User: The target is a CENP-V/GFA domain-containing protein from Pseudomonadota.

Target sequence: MATTFSGGCLCGRVRYTCTAEPMMAGHCHCEDCRRSSGTGHSSHLAVSADHVSMTGTTKAYVRPSASGNPVTRAFCPECGAPVFSTNPTLPGLLFLRASSLDDLEVFKPQMHVWTMRAPTWDAPSGVLPAYDKMPPGM

Starting nanobody, numbered sequentially along the chain: EVQLVESGGGLVQPGGSLRLSCAASGYTFSLLAMGWYRQAPGKGREFVAAIFFNGHAKYADSVKGRFTISRDNSKNTVYLQMNSLRAEDTAVYYCAAGESPEYAFQYWGQGTQVTVSS

Computed backbone of the complex, before any changes:
Amino acid sequence: MATTFSGGCLCGRVRYTCTAEPMMAGHCHCEDCRRSSGTGHSSHLAVSADHVSMTGTTKAYVRPSASGNPVTRAFCPECGAPVFSTNPTLPGLLFLRASSLDDLEVFKPQMHVWTMRAPTWDAPSGVLPAYDKMPPGM
Amino acid sequence: EVQLVESGGGLVQPGGSLRLSCAASGYTFSLLAMGWYRQAPGKGREFVAAIFFNGHAKYADSVKGRFTISRDNSKNTVYLQMNSLRAEDTAVYYCAAGESPEYAFQYWGQGTQVTVSS
Repeated sequence: MATTFSGGCLCGRVRYTCTAEPMMAGHCHCEDCRRSSGTGHSSHLAVSADHVSMTGTTKAYVRPSASGNPVTRAFCPECGAPVFSTNPTLPGLLFLRASSLDDLEVFKPQMHVWTMRAPTWDAPSGVLPAYDKMPPGM
Repeated sequence: EVQLVESGGGLVQPGGSLRLSCAASGYTFSLLAMGWYRQAPGKGREFVAAIFFNGHAKYADSVKGRFTISRDNSKNTVYLQMNSLRAEDTAVYYCAAGESPEYAFQYWGQGTQVTVSS
């Protein structure tokens, strides 16, 4: 049976629907995720792009990951709300921002990653597994 | 530091099967994704399959229906069952693992050779 959920940006100009269950969901506290989300972390769910229909126009910002591969972050140019990102080494996947969901309970996070970078005011939940990435100075 | 060790490669006739394994060791990070890439001589590294922590999998079109990826989260081990092998499947197969939702795989194995020939 197909799963259907929807979401979009703040102003409604960018909208999407998805007919498949998310493949994974989690929080990331790394610096790029913090700066691109506007808080101390970002929250993502991965879906197959084959199951996503999107209307409206996003603008993209491309930044190399730590491995050097470009991560594309798409946001609504009118309201600035982030909507999704892509990574060419994981072809065919969209990483939707959980903040863009209409039904927030579609997001079922499995873990926090990069928690060594979490600020004290945005600490990882004690309910989920939490993982440091590297010691400081590495 | 995380280390990935592949095993299970070898020489096989067309139509045959192999099962690759890859065990992760080192720091105890939760591996959000594990997967397989391959590289034939003179070609770039190509995506084969990935499996996420919750068991969902993604396959390249060229292997869908013939290859099955699976993982054992308690052992941080990923497996690739390769059936109906063809000559074009000949390559070095690399295990990969990643810890972050948006980032590519950060850890790579040294590779295991798979050769499909008569």

Reply: Every structure and outcome here is a computed prediction, not a laboratory measurement.

User: What does Ser30Asn/Pro101Arg/Tyr103Arg do to the nanobody?

Reply: It is predicted to impair binding. In the starting binder, Ser30 in CDR1 touches target Met111. In CDR3, Pro101 nestles among target Met24, Cys28, His44 and Val113, while Tyr103 meets target Cys30, Ser65 and Val71. The candidate cannot be placed reliably. Arginine may fit poorly in the proline's niche, but no single mutation can be blamed.

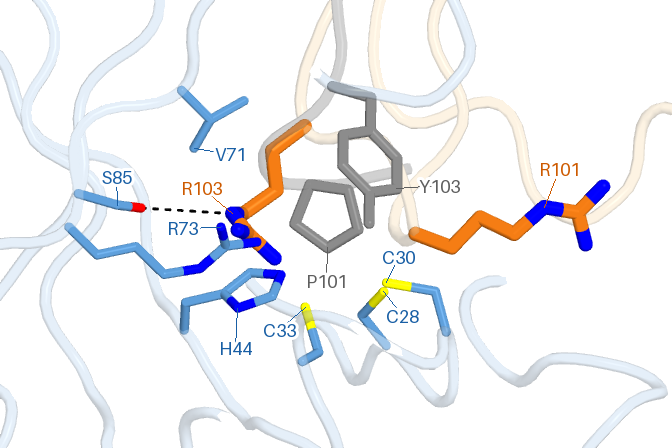
Tyr103Arg and Pro101Arg, with old side chains gray, new ones orange, and target residues including Cys28, Cys30 and His44 blue. These views use one predicted model apiece and draw its polar contacts as dashes; a bond that most other predictions lack is treated as absent in the text.

User: What about Met34Thr/Asn54Ser/Glu102Gly?

Reply: This is expected to reduce affinity. Binder Met34 in CDR1 has no consistent contact, and Asn54 in CDR2 hydrogen-bonds to the backbone of target Met23. Glu102 in CDR3 does more, forming a salt bridge with target Arg73 and hydrogen bonds to Ser85 and, through the backbone, Asn87. No dependable binding geometry emerges after the mutations.

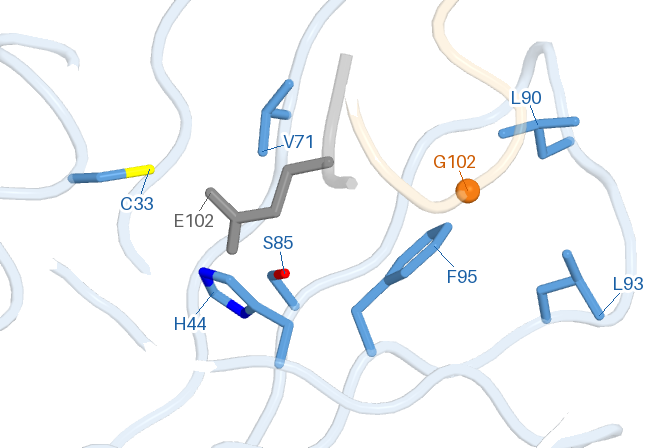
Glu102Gly overlaid on the earlier pose, near target His44, Val71 and Ser85.

User: And Glu102Gly alone?

Reply: It too is predicted to impair binding, leaving the placement uncertain. Glycine has no side chain to pair with target Arg73, bond to Ser85 or rest against His44, which suggests that the glutamate anchors the loop. Added flexibility may also hurt.

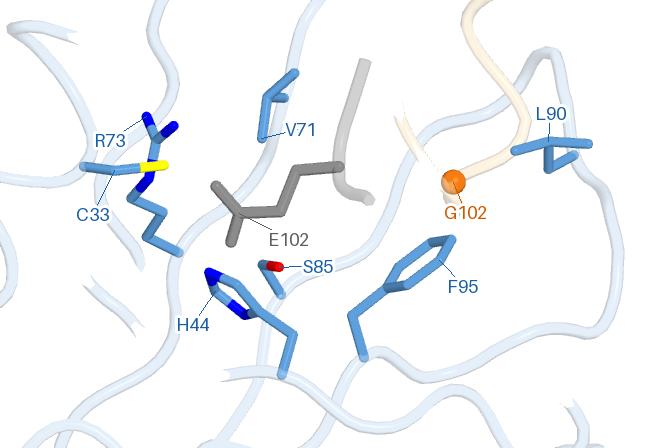
Glu102Gly superimposed on the earlier pose, with target His44, Arg73 and Ser85.

User: How does Phe29Met/Phe52Tyr/Pro101Ala fare?

Reply: The modelled interface deteriorates. Beforehand, binder Phe29 in CDR1 lies against target Lys133, and Phe52 in CDR2 covers target Met23, Met24 and Leu93. The candidate has no trustworthy pose. A hydroxyl may be unwelcome on that hydrophobic patch, or alanine may lack Pro101's rigidity, but these effects are not separated.

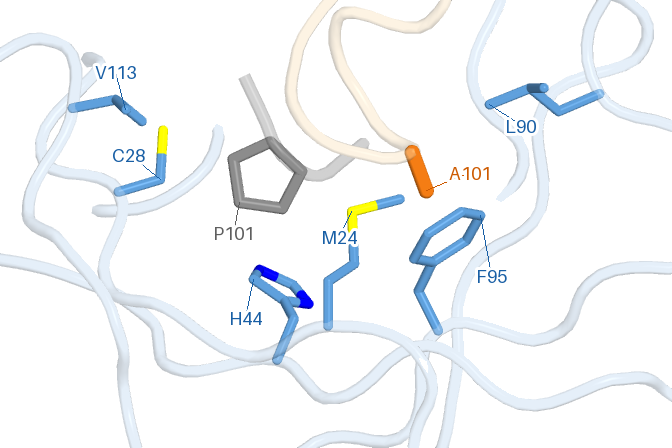
Pro101Ala among target Met24, Cys28, His44 and Val113.

User: What happens with Phe29Ser/His56Tyr/Glu102Met?

Reply: Affinity is expected to fall. The mutations replace the binder's ring against target Lys133, a CDR2 histidine against target Met23, and the charge facing target Arg73. The new contacts cannot be resolved. Losing the carboxylate is a plausible cause, given Glu102Gly, though the other mutations may contribute.

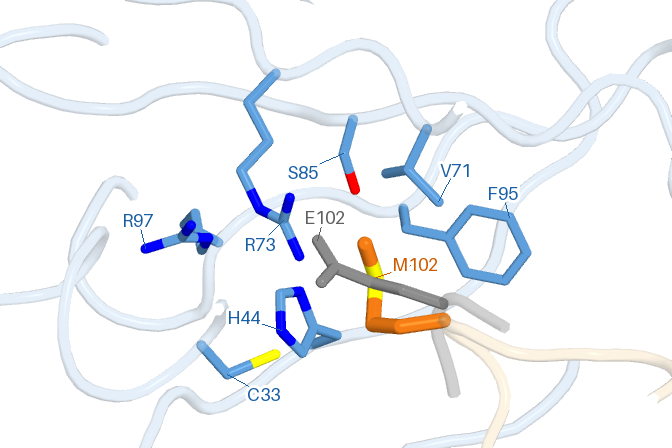
Glu102Met beside target Arg73, Ser85 and Arg97.

User: What does Tyr103Leu do?

Reply: Predicted binding is about the same, so the starting nanobody remains the best design so far. Leucine keeps the contact with target Ser65 but gives up Cys30 and Val71. The aromatic ring apparently adds little in this pose.

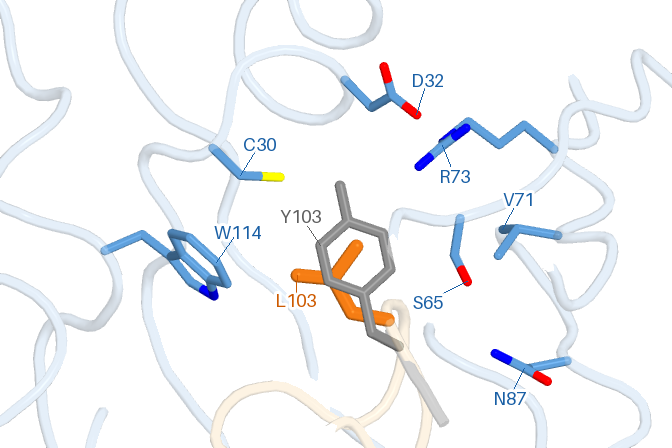
Tyr103Leu with target Cys30, Ser65 and Val71.

User: And Leu32Tyr, in CDR1?

Reply: Expected affinity is essentially unchanged, and the mutation is not kept. Either side chain lies against target Met24 and Met111. Binder His56 gains a hydrogen bond to the target's Met23 backbone, while Pro101 and Tyr103 lose some packing, so the changes may cancel.

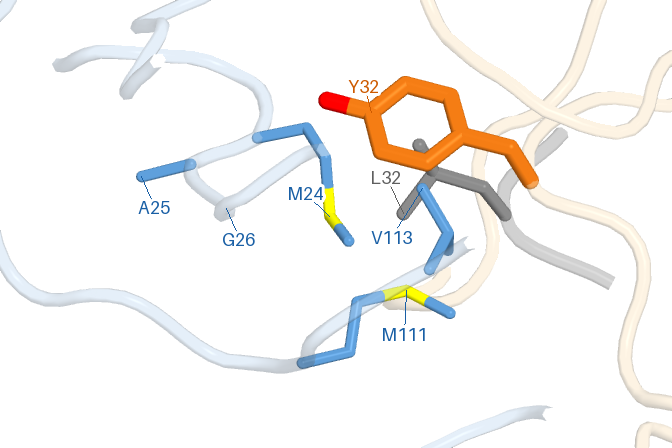
Leu32Tyr near target Met24, Met111 and Val113.

User: How about Phe29Arg?

Reply: The modelled interface neither improves nor deteriorates, so Phe29 stays. Arginine rests on target Tyr131 instead of Lys133, seemingly an even trade at a tolerant position.

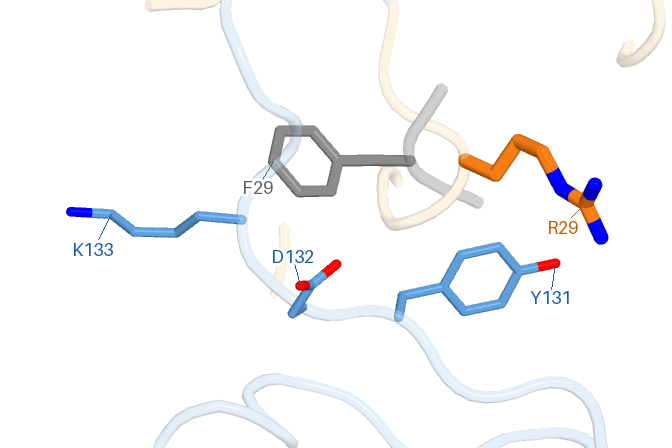
Phe29Arg alongside target Tyr131, Asp132 and Lys133.

User: What follows from Phe105Ser, in CDR3?

Reply: It is predicted to improve binding, and this becomes the best design so far. Phenylalanine lies against target Leu90, whereas serine only grazes Trp114. The gains come elsewhere: binder Asn54 hydrogen-bonds to target Gln110 and binder Gln106 to target Thr89, although Leu32 and Pro101 leave target Met24. Removing the bulky ring probably lets CDR3 settle differently.

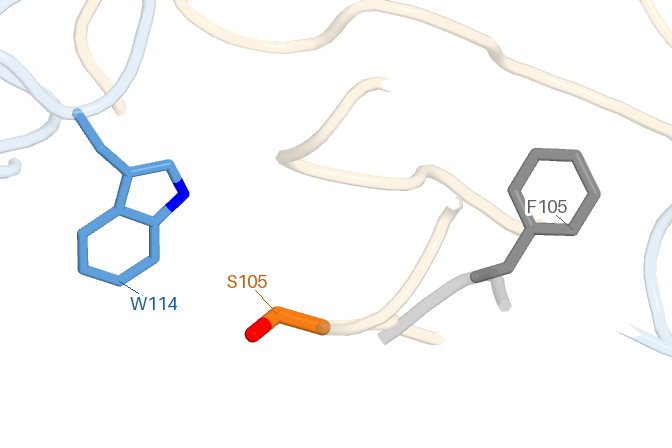
Phe105Ser near target Trp114, with the old binder overlaid on the new pose.

User: On that background, what does Tyr103Arg do?

Reply: It is expected to reduce affinity sharply and is dropped. Binder Tyr103 now sits against target Thr89 and Leu90, with a backbone hydrogen bond to Asn87. With arginine, no convincing complex forms. In this setting, a charged side chain may be a poor cover for the nonpolar Leu90.

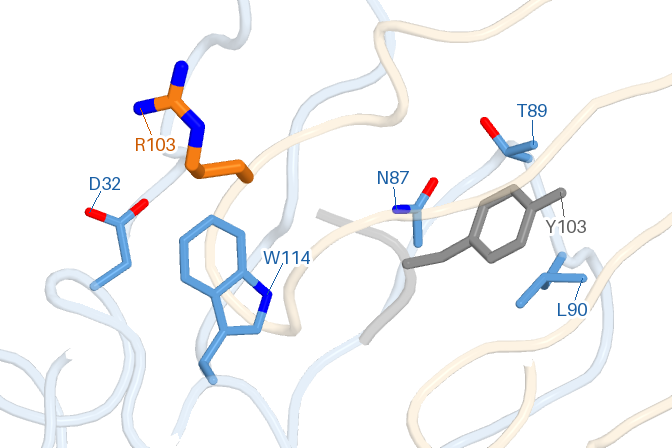
Tyr103Arg laid over the earlier pose, with target Asn87, Thr89 and Leu90.

User: What about Ser30Phe/Lys58Tyr/Tyr103Arg?

Reply: The modelled interface improves, and all three mutations carry forward. Binder Phe30 touches target Tyr131, as serine does. In CDR2, Lys58 meets target Gly92 and Leu93, whereas Tyr58 spreads across Met23, Leu90 and Leu93 and hydrogen-bonds to the backbone of Leu90 and Pro91. Binder Arg103 keeps the backbone bond to target Asn87 but lies against Cys30, Asp32 and Trp114, despite the nearby positive charge of target Lys133.

The same arginine is harmful alone, so its effect depends on its companions. Perhaps Tyr58 takes over the hydrophobic patch that Tyr103 vacates.

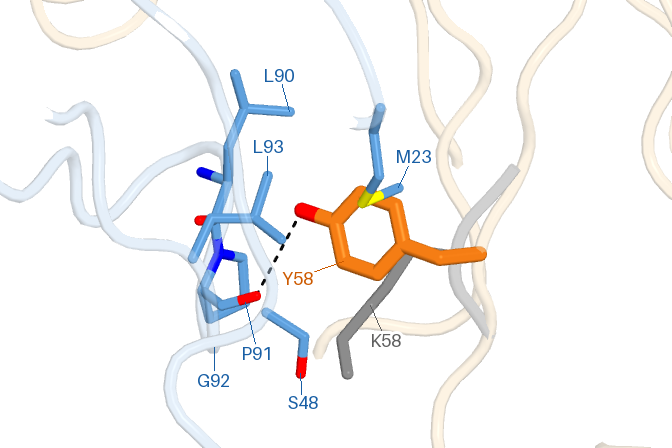
Lys58Tyr with target Met23, Leu90, Pro91 and Leu93.

User: How does Phe52Leu compare?

Reply: It is predicted to impair binding, so Phe52 stays. Leucine still reaches target Met23 and Met24 but loses Leu93 and Phe95, and neighbouring binder Phe53 comes away from target Met24 and Met111. Hydrophobicity alone seems insufficient here without the ring's breadth.

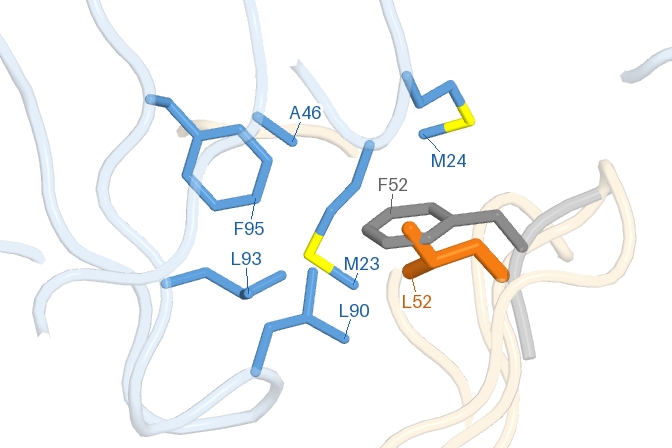
Phe52Leu among target Met23, Met24, Leu93 and Phe95.

User: And Ser100Glu, in CDR3?

Reply: Little change in affinity is expected, and serine is retained. Its backbone hydrogen bond to target Asn87 gives way to glutamate packing and hydrogen bonding with Trp114. Binder Ser105 gains a bond to target Thr89, but Tyr58 loses its hold on target Leu90, so gains and losses appear to balance.

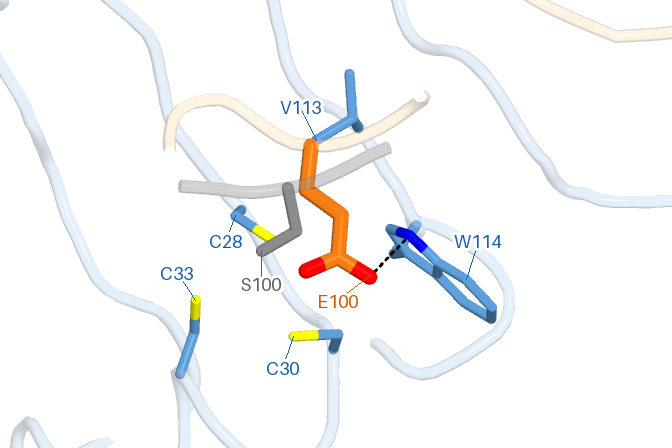
Ser100Glu near target Cys30, Val113 and Trp114.

User: What does Phe29Ser/Phe30Ser/Arg103Tyr do?

Reply: This candidate is expected to reduce affinity and is set aside. Binder Phe29 has no stable contact beforehand and Phe30 rests on target Tyr131, which both serines merely brush. Tyr103 hydrogen-bonds to target Asp32 and Arg73 and touches Val71, but lacks arginine's contacts with Cys30, Trp114 and Asn87. The whole pose shifts, so the loss cannot be assigned to one mutation.

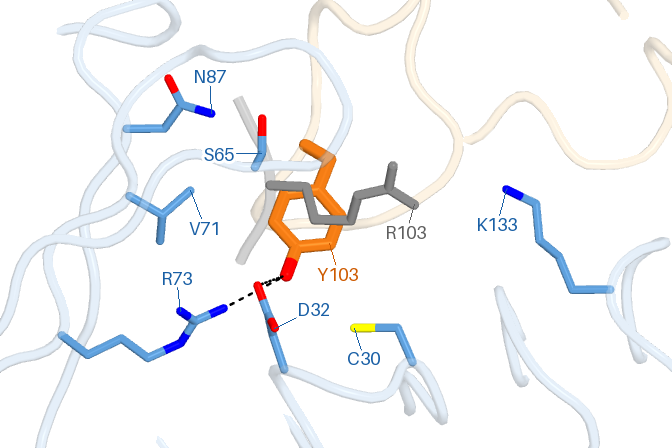
Arg103Tyr with target Asp32, Val71, Arg73 and Asn87.

User: What about Gly98Met, at the base of CDR3?

Reply: It is expected to enhance affinity, giving a new best design so far. Glycine makes no lasting contact, while methionine reaches target Asn87, Thr89, Leu90 and Phe95. Its flexible, nonpolar side chain probably fills unused space. In CDR1, contact with target Lys133 passes from binder Thr28 to Tyr27 and Phe29.

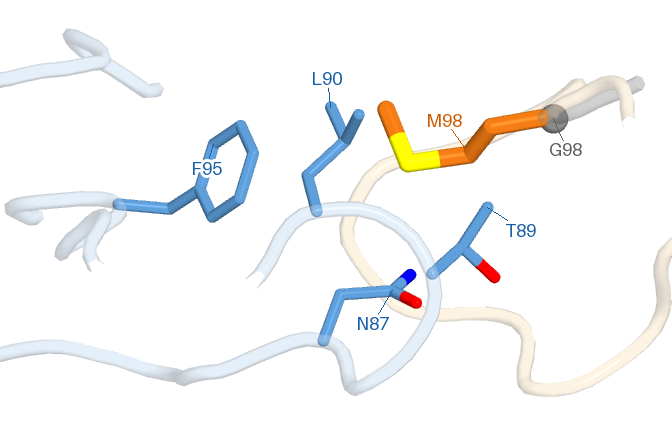
Gly98Met beside target Asn87, Thr89, Leu90 and Phe95.

User: And Phe30Ser?

Reply: Predicted binding holds about level, and Phe30 stays. Serine keeps target Tyr131 but loses Val113, and binder Phe29 leaves target Lys133. The ring thus looks dispensable here, which points toward Tyr58 as the more important companion of Arg103, although Lys58Tyr is never tested alone.

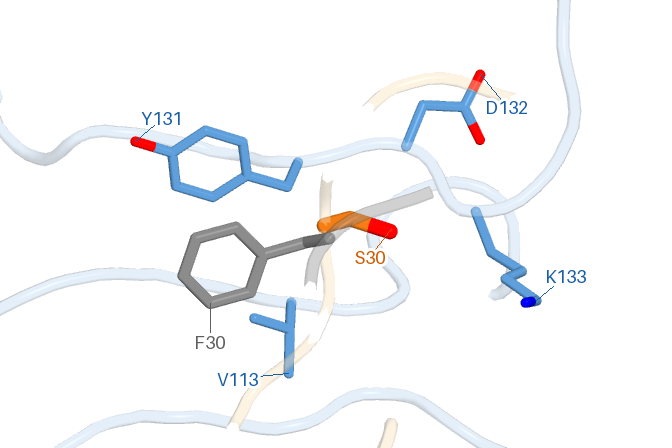
Phe30Ser near target Val113, Tyr131 and Lys133.

User: Which design is best overall, and what does this target want from a binder?

Reply: The best carries Ser30Phe/Lys58Tyr/Gly98Met/Tyr103Arg/Phe105Ser. Together these are predicted to improve binding greatly over the start, with moderate confidence in the modelled interface.

Final sequence: EVQLVESGGGLVQPGGSLRLSCAASGYTFFLLAMGWYRQAPGKGREFVAAIFFNGHAYYADSVKGRFTISRDNSKNTVYLQMNSLRAEDTAVYYCAAMESPERASQYWGQGTQVTVSS

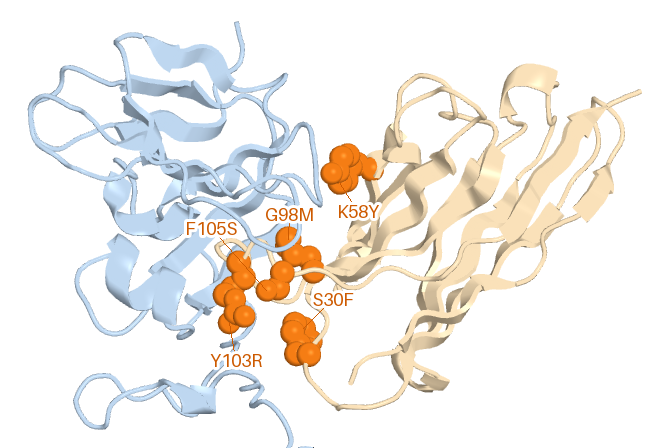
The whole final complex, with the target pale blue, the binder pale orange and side chains that differ from the start as orange spheres.

The predictions favor broad hydrophobic coverage of target Met23, Met24, Leu90, Leu93 and Phe95. The binder supplies it with phenylalanine at 52, methionine at 98 and a tyrosine at 58 that also bonds to the target backbone. They also favor glutamate at binder position 102, which in the final model pairs with target Arg73 and Arg97 and hydrogen-bonds to Ser85. Binder Pro101, against target Cys28, His44 and Phe95, looks worth keeping, though it is only mutated in combinations.

At binder position 105, a small serine is preferred to phenylalanine, while arginine suits 103 only in context, probably alongside Tyr58. Positions 29, 30, 32 and 100 tolerate the single substitutions tried, without predicted gain. The predictions argue against removing the acid at 102, shrinking Phe52 to leucine, or introducing Arg103 without supporting mutations.